Substitutions in a minibinder against a Zooshikella recombinase-like domain-containing protein

The target is a recombinase-like domain-containing protein from Zooshikella, possibly a single domain of it.

Target sequence: MKDLKVEVKKRSAKSDQHAAEVDEQRRHAIQRLLKKHHNIKQVCQKLNEQAVTSPDGQPWHYEMLVAECQRLKIALH

Starting binder sequence: SPEKKAAYERARDARENTVGEAYQLIDRLEESPQSAAQKAQIKQSLQQVLQQMAQIERDFIAVGRENPLVRFGIELARGITKKVERVIAQL

Folding the sequences together gives this model.
Amino acid sequence: MKDLKVEVKKRSAKSDQHAAEVDEQRRHAIQRLLKKHHNIKQVCQKLNEQAVTSPDGQPWHYEMLVAECQRLKIALH
Amino acid sequence: SPEKKAAYERARDARENTVGEAYQLIDRLEESPQSAAQKAQIKQSLQQVLQQMAQIERDFIAVGRENPLVRFGIELARGITKKVERVIAQL
Repeated sequence: MKDLKVEVKKRSAKSDQHAAEVDEQRRHAIQRLLKKHHNIKQVCQKLNEQAVTSPDGQPWHYEMLVAECQRLKIALH
Repeated sequence: SPEKKAAYERARDARENTVGEAYQLIDRLEESPQSAAQKAQIKQSLQQVLQQMAQIERDFIAVGRENPLVRFGIELARGITKKVERVIAQL
């Protein structure tokens, strides 16, 4: 069963700079929230309140955040 | 498998709840002085958190480490365990 996987689609070279900027903004937002909140669902709630862009445009949820942390190499404590 | 998905979700939710309990206790220690009796009670509660987190780790392992979400859940459980152990050692 592969029902918990979230993927980010990457396309053109002219989009690469924008994608890198989005990744950096996302990484900083997630890292900042993880220092204050140790409940993944709570971090998702805060990311949604702050309108941080999610990989597929849908609201942040637990499995999406876990997958994104793995992709962005964000360590959790 | 539906059974493994349900087991994963139970372990995930248990970890989230147990982390919340742990940080309520840790925050209490950091926010105000506690009497020796209060520290003993917090220590006992944190020791229960350790037992819960150990069971949560076993529950994730039983789901199957081939699933990357399970492996991440194990890492999260171990991280909180280490934090709680450090707090207990200071009590």

All structures and effects reported here are computed by structure prediction, and none is measured.

Tyr8Val, in the binder's first helix, is predicted to impair binding relative to the starting design. It replaces a large aromatic side chain with a small branched one. Neither sequence can be placed reliably on the target, so contacts offer no explanation. The starting design remains the incumbent, the design on which each variant is built and with which it is compared.

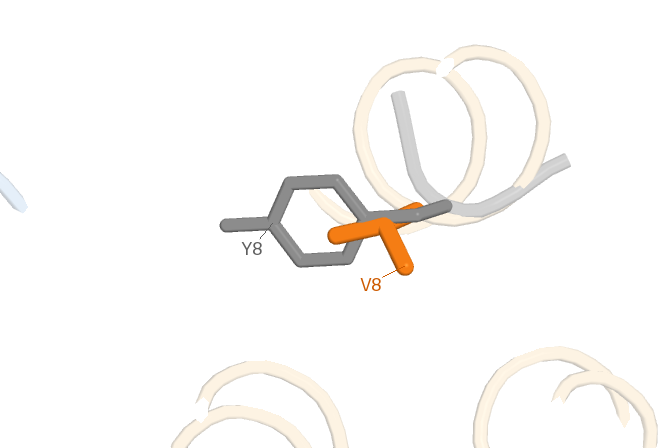
Tyr8Val, with the old binder overlaid on the new pose and no target residue near enough to draw; close-ups show old side chains in gray, new ones in orange and target residues in blue. These views use one predicted model apiece and draw its polar contacts as dashes; some don't hold up in repeat predictions, and the text doesn't count them.

With Val19Leu, predicted affinity decreases. The longer hydrophobic side chain leaves the binding mode as uncertain as before, and the substitution is dropped.

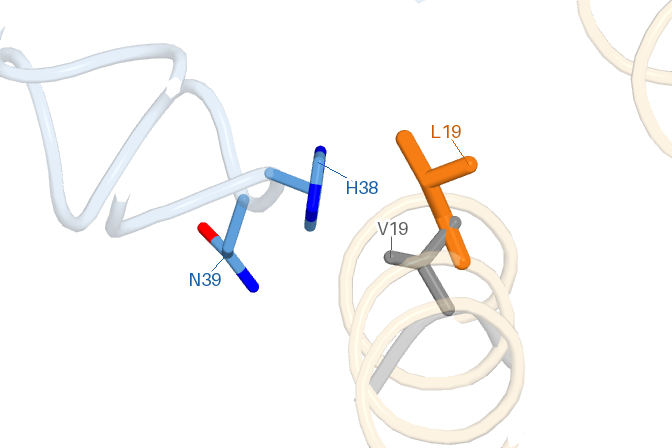
Val19Leu near target His38 and Asn39.

Arg12Leu + Asp13Ser + Tyr23Gly is expected to reduce affinity. The variant removes two charges and an aromatic ring from the first helix and still has no credible docked position. The decrease cannot be assigned to any one substitution, and none is kept.

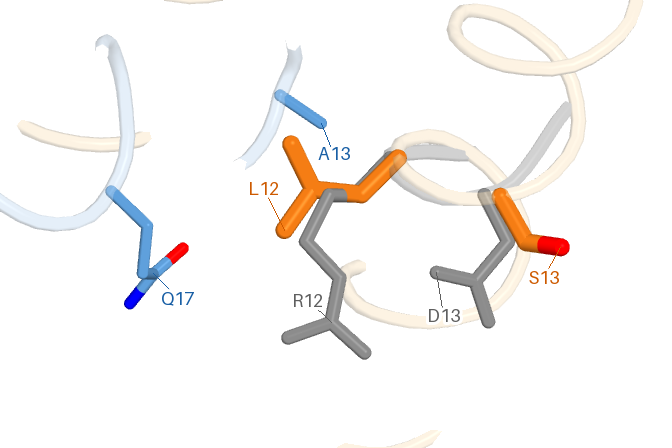
Arg12Leu and Asp13Ser with target Ala13 and Gln17, the old binder overlaid on the new pose.

Glu16Ser makes the modelled interaction weaker. A short, neutral hydroxyl side chain replaces the acid, but the complex remains too uncertain to interpret. The starting design stays the incumbent.

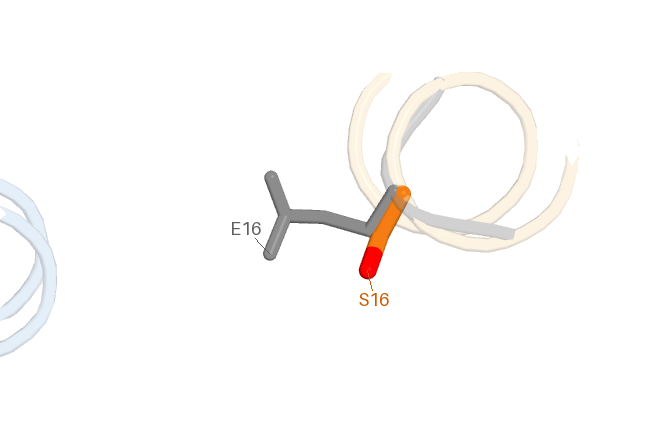
Glu16Ser, with the old binder overlaid on the new pose and no target residue within drawing range.

Glu16Asp is predicted to improve binding greatly. The binder now adopts a well-defined position, with Asp16 lying against target Asn39, Ile40 and Tyr62. Asp16 hydrogen-bonds to the backbone of target Ile40 and Lys41, and its own backbone bonds to Asn39. Here a target loop runs into a helix, and the first turn of a helix exposes backbone NH groups that favor a negatively charged acceptor. Aspartate probably caps this turn while holding the binder close, combining the charge that serine lacks with a shorter reach than glutamate. This variant becomes the incumbent.

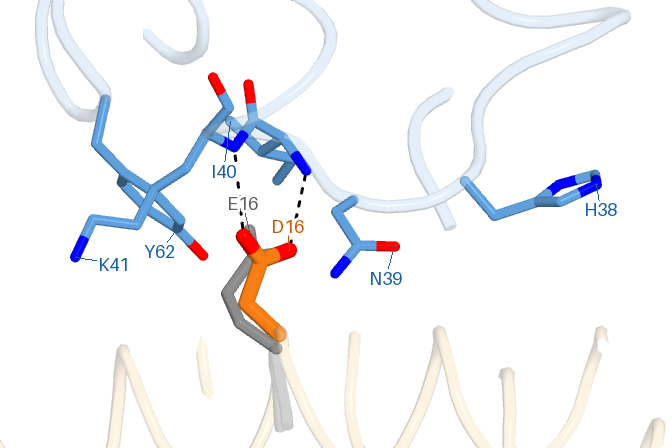
Glu16Asp among target His38, Asn39, Ile40, Lys41 and Tyr62.

Arg15Phe increases predicted affinity. Arg15 hydrogen-bonds to the backbone of target His77, whereas Phe15 rests against that residue, and an aromatic ring may suit the histidine better than a flexible, charged chain. Neighboring contacts also shift. Binder Val19 moves from target His38 to His77, Tyr8 gains packing with target Glu63, and Asp27 bonds to His38, while binder Leu76 loses its packing with target Leu76. Phe15 is carried forward.

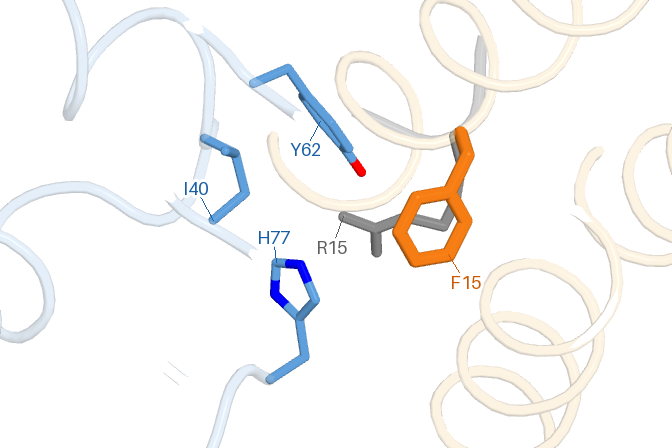
Arg15Phe with target Ile40, Tyr62 and His77.

The modelled interaction gets weaker with Val19Thr. Both side chains lie against target His77, but threonine has a hydroxyl in place of a methyl group, which may fit this packing site less well. Binder Asn17 gains a hydrogen bond to target Asn39, and Tyr8 loses its packing with target Glu63. The incumbent keeps Val19.

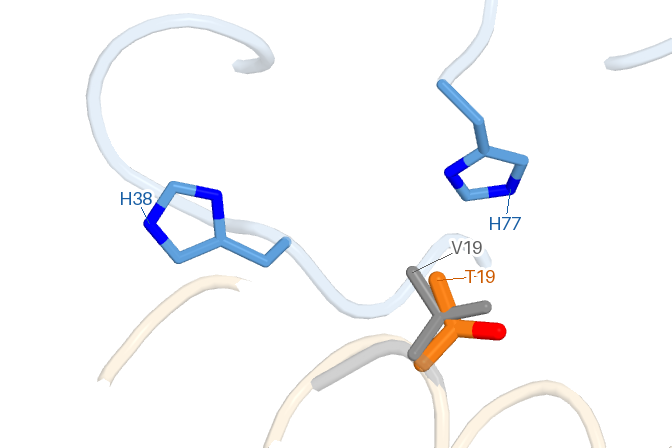
Val19Thr beside target His38 and His77.

Leu76Glu, in the binder's third helix, causes a large decrease in predicted affinity. The leucine only grazes target Leu76 and His77, yet the variant has no reliable binding mode. So light a contact does not account for the size of the effect, although a charge may be poorly tolerated beside this partly nonpolar patch. The substitution is rejected.

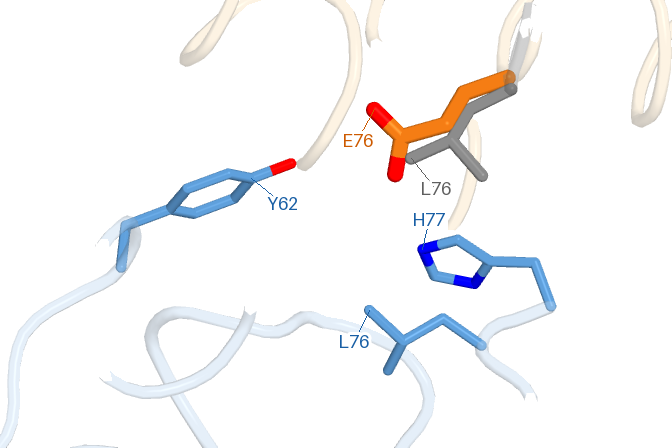
Binder Leu76Glu with target Tyr62, Leu76 and His77, the variant superposed on the earlier design's pose.

Leu69Tyr is expected to enhance affinity. Leu69, also in the third helix, contacts only target Glu63, while Tyr69 keeps that contact and extends to Val66. The larger ring appears to cover more of this target helix, including the nonpolar valine. Tyr69 joins the incumbent.

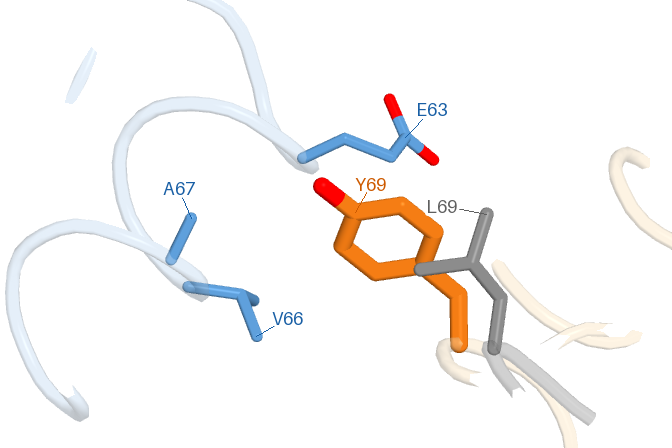
Leu69Tyr next to target Glu63, Val66 and Ala67.

For Arg12Tyr + Phe15Leu + Asp16Pro, predicted affinity falls sharply, and the binder no longer docks convincingly. In the incumbent, Arg12 forms a salt bridge with target Glu63 and leans on Tyr62, though it also lies near the like-charged Lys41. Phe15 covers target His77, and Asp16 bonds to the backbone of target Ile40 and Lys41. Proline cannot supply that carboxylate and tends to distort helices, but any of the three substitutions could contribute. All are discarded.

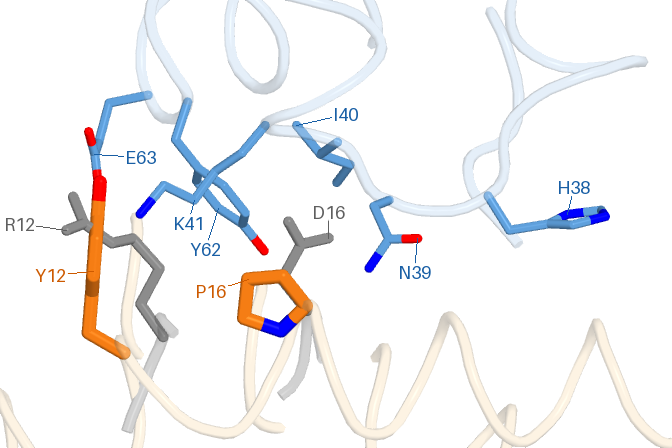
Asp16Pro and Arg12Tyr with target His38 to Lys41, Tyr62 and Glu63, the variant superposed on the earlier design's pose.

Gly20Ser + Phe60Tyr + Phe72Ile is predicted to improve binding. Position 20 only brushes target Asn39 with either residue, and position 60, in the second helix, has no persistent target contact. Ile72 retains the phenylalanine's packing with target Val66 and Gln70 but loses that with target Leu76. Elsewhere, binder Asn17 gains a hydrogen bond to Asn39 and Lys83 gains one to the backbone of target His77, while Asp27 loses its bond to target His38. A small adjustment of the whole interface may explain the gain, which cannot be credited to a single substitution. All three enter the incumbent.

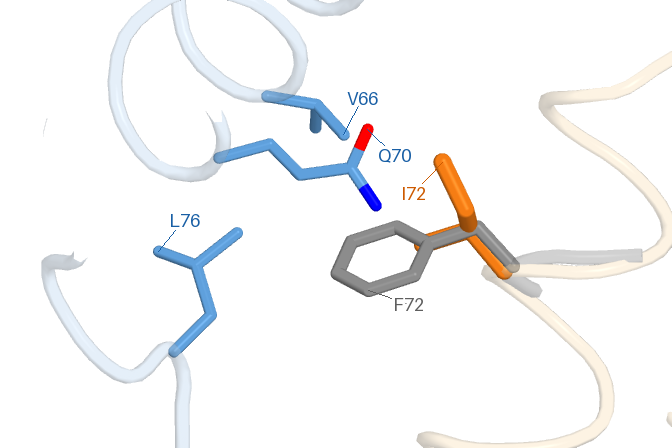
Phe72Ile with target Val66, Gln70 and Leu76.

Asp16Trp makes the modelled interaction much weaker and leaves the binder without a dependable placement. The indole cannot accept the hydrogen bonds that aspartate receives from the backbone of target Ile40 and Lys41, and it is probably too bulky for the space beside Asn39 and Tyr62. Asp16 is retained.

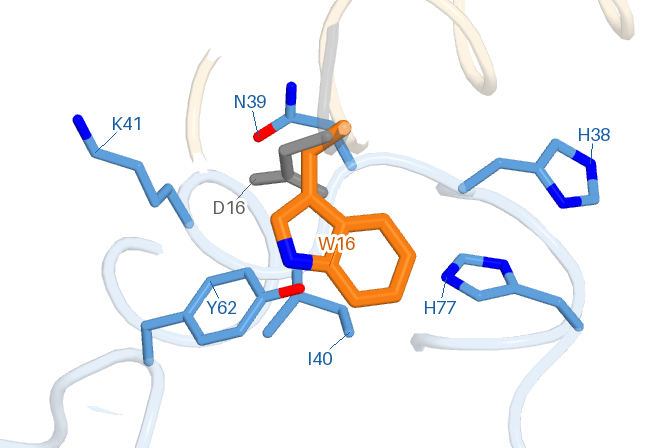
Asp16Trp with target His38 to Lys41, Tyr62 and His77, the variant superposed on the earlier design's pose.

Asp16Glu is expected to reduce affinity greatly. Restoring the original residue preserves the charge, yet the defined binding mode disappears even with the other accepted substitutions present. Side-chain length therefore seems to matter at the start of the target helix, where one extra methylene may misalign the binder. The incumbent is unchanged.

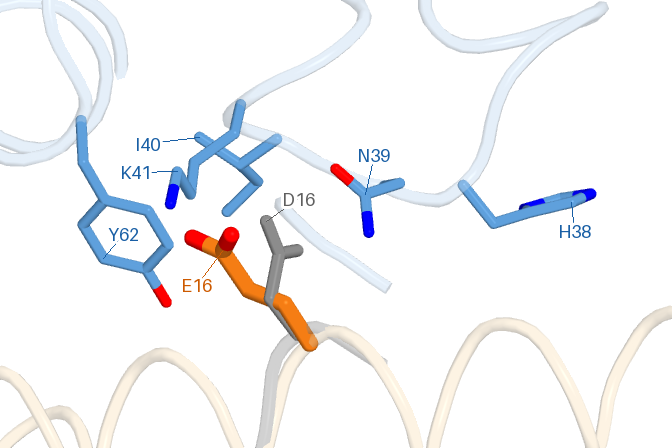
Asp16Glu with target His38 to Lys41 and Tyr62, the variant superposed on the earlier design's pose.

Asp13Ala + Ile72Met + Lys83His is predicted to impair binding severely, and the position of the binder becomes uncertain. The variant removes the salt bridge from Asp13 to target Lys41, changes the side chain lying on target Val66 and Gln70, and shortens the one that reaches the backbone of target His77. These effects cannot be separated, and the variant is set aside.

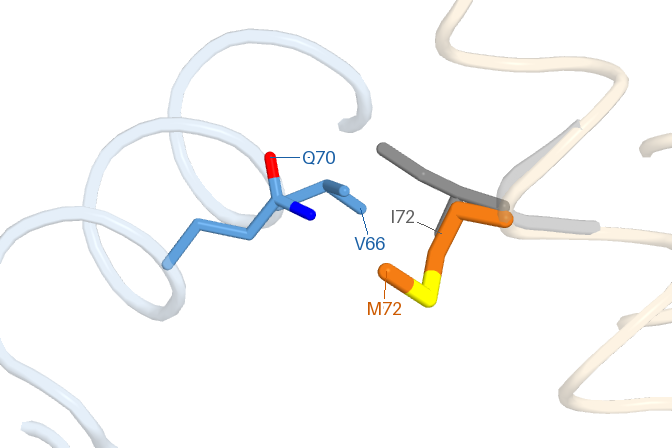
Ile72Met with target Val66 and Gln70, the variant superposed on the earlier design's pose.

Predicted affinity decreases with Tyr69Thr. Tyrosine spans target Glu63 and Val66, whereas threonine makes only marginal contact with Glu63. Binder Ile72 also loses its packing with Val66, although Asp27 regains its hydrogen bond to target His38. Together with the leucine result, this suggests that position 69 needs enough bulk to reach along the target helix. Tyr69 stays.

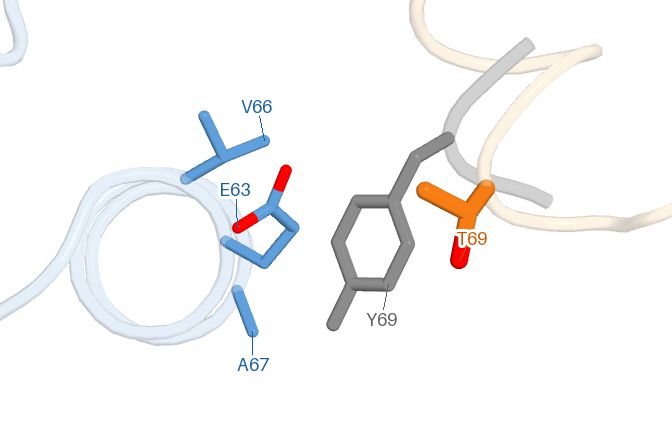
Tyr69Thr next to target Glu63, Val66 and Ala67.

With Asp16Glu + Ser20Leu + Ile80Val, the modelled interaction gets far weaker. This variant does dock, and Glu16 bonds to target Asn39 and to the backbone of Ile40 and Lys41. Leu20 only skims target Asn39 and Gln42, and Val80 lacks the isoleucine's contact with target His77. Binder Arg12 gains packing with target Glu63, but Tyr8 loses it, Phe15 leaves His77, and Asn17 no longer bonds to Asn39. Glutamate can thus reach the helix start, possibly at the expense of the surrounding fit, though the other substitutions may share responsibility. None is adopted.

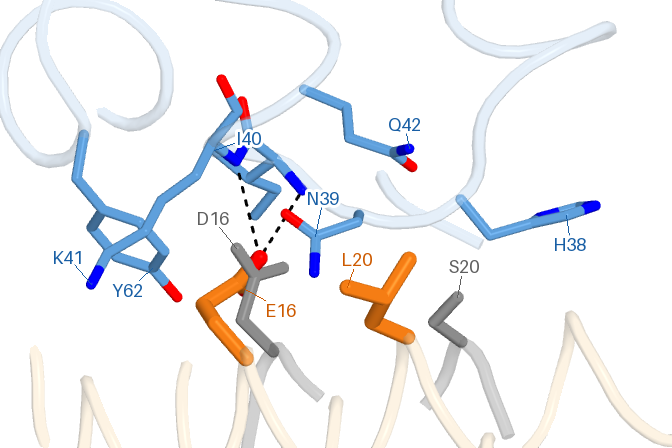
Asp16Glu and Ser20Leu with target His38 to Gln42 and Tyr62.

Asp13Glu lowers predicted affinity by a large margin, and no trustworthy complex is obtained. Asp13 forms a salt bridge with target Lys41, which glutamate could in principle preserve. The result suggests a need for the shorter acid, but the contacts do not show why the loss is so large. The incumbent keeps Asp13.

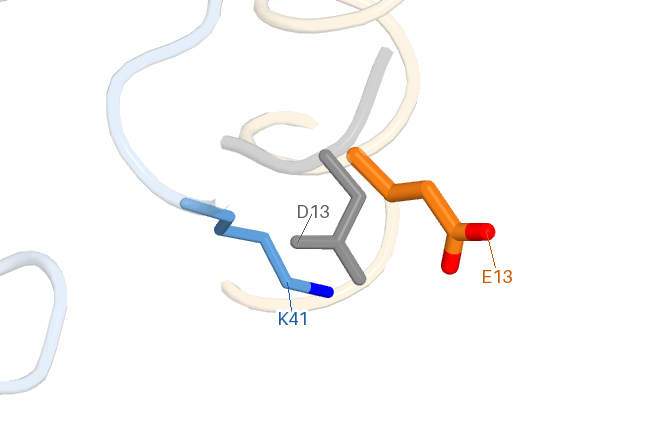
Asp13Glu with target Lys41, the variant superposed on the earlier design's pose.

The best design overall carries Arg15Phe + Glu16Asp + Gly20Ser + Phe60Tyr + Leu69Tyr + Phe72Ile. It has a confidently modelled interface and a far higher predicted affinity than the starting design.

Final binder sequence: SPEKKAAYERARDAFDNTVSEAYQLIDRLEESPQSAAQKAQIKQSLQQVLQQMAQIERDYIAVGRENPYVRIGIELARGITKKVERVIAQL

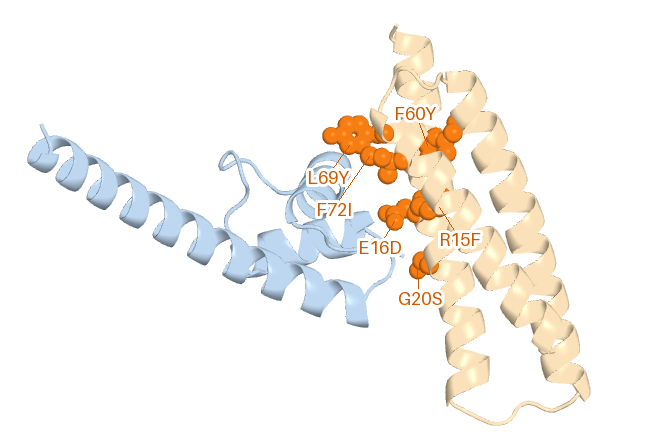
The final complex, with the target in pale blue, the binder in pale orange and side chains that differ from the start as orange spheres.

Above all, the predictions favor aspartate at binder position 16, bonded to the backbone of target Ile40 and Lys41 and nestled against Asn39 and Tyr62. They also favor a short acid at position 13, opposite target Lys41. Around these, the best design uses Asn17 to bond to target Asn39, Arg12 and Tyr8 to engage target Glu63, and Tyr23 to contact target His38, although the individual value of these contacts is not established.

The remaining favored contacts are largely nonpolar. Target His77 is best served by an aromatic ring at binder position 15 and valine at 19, accompanied by packing from Ile80 and a hydrogen bond from Lys83 to its backbone. The target surface formed by Glu63, Val66 and Gln70 takes a large aromatic residue at position 69, with isoleucine alongside at 72, and binder Leu76 meets target Leu76. The predictions disfavor lengthening either aspartate, even with its charge preserved, as well as a bulky residue at position 16, a negative charge at 76, and the small polar threonine at 19 or 69.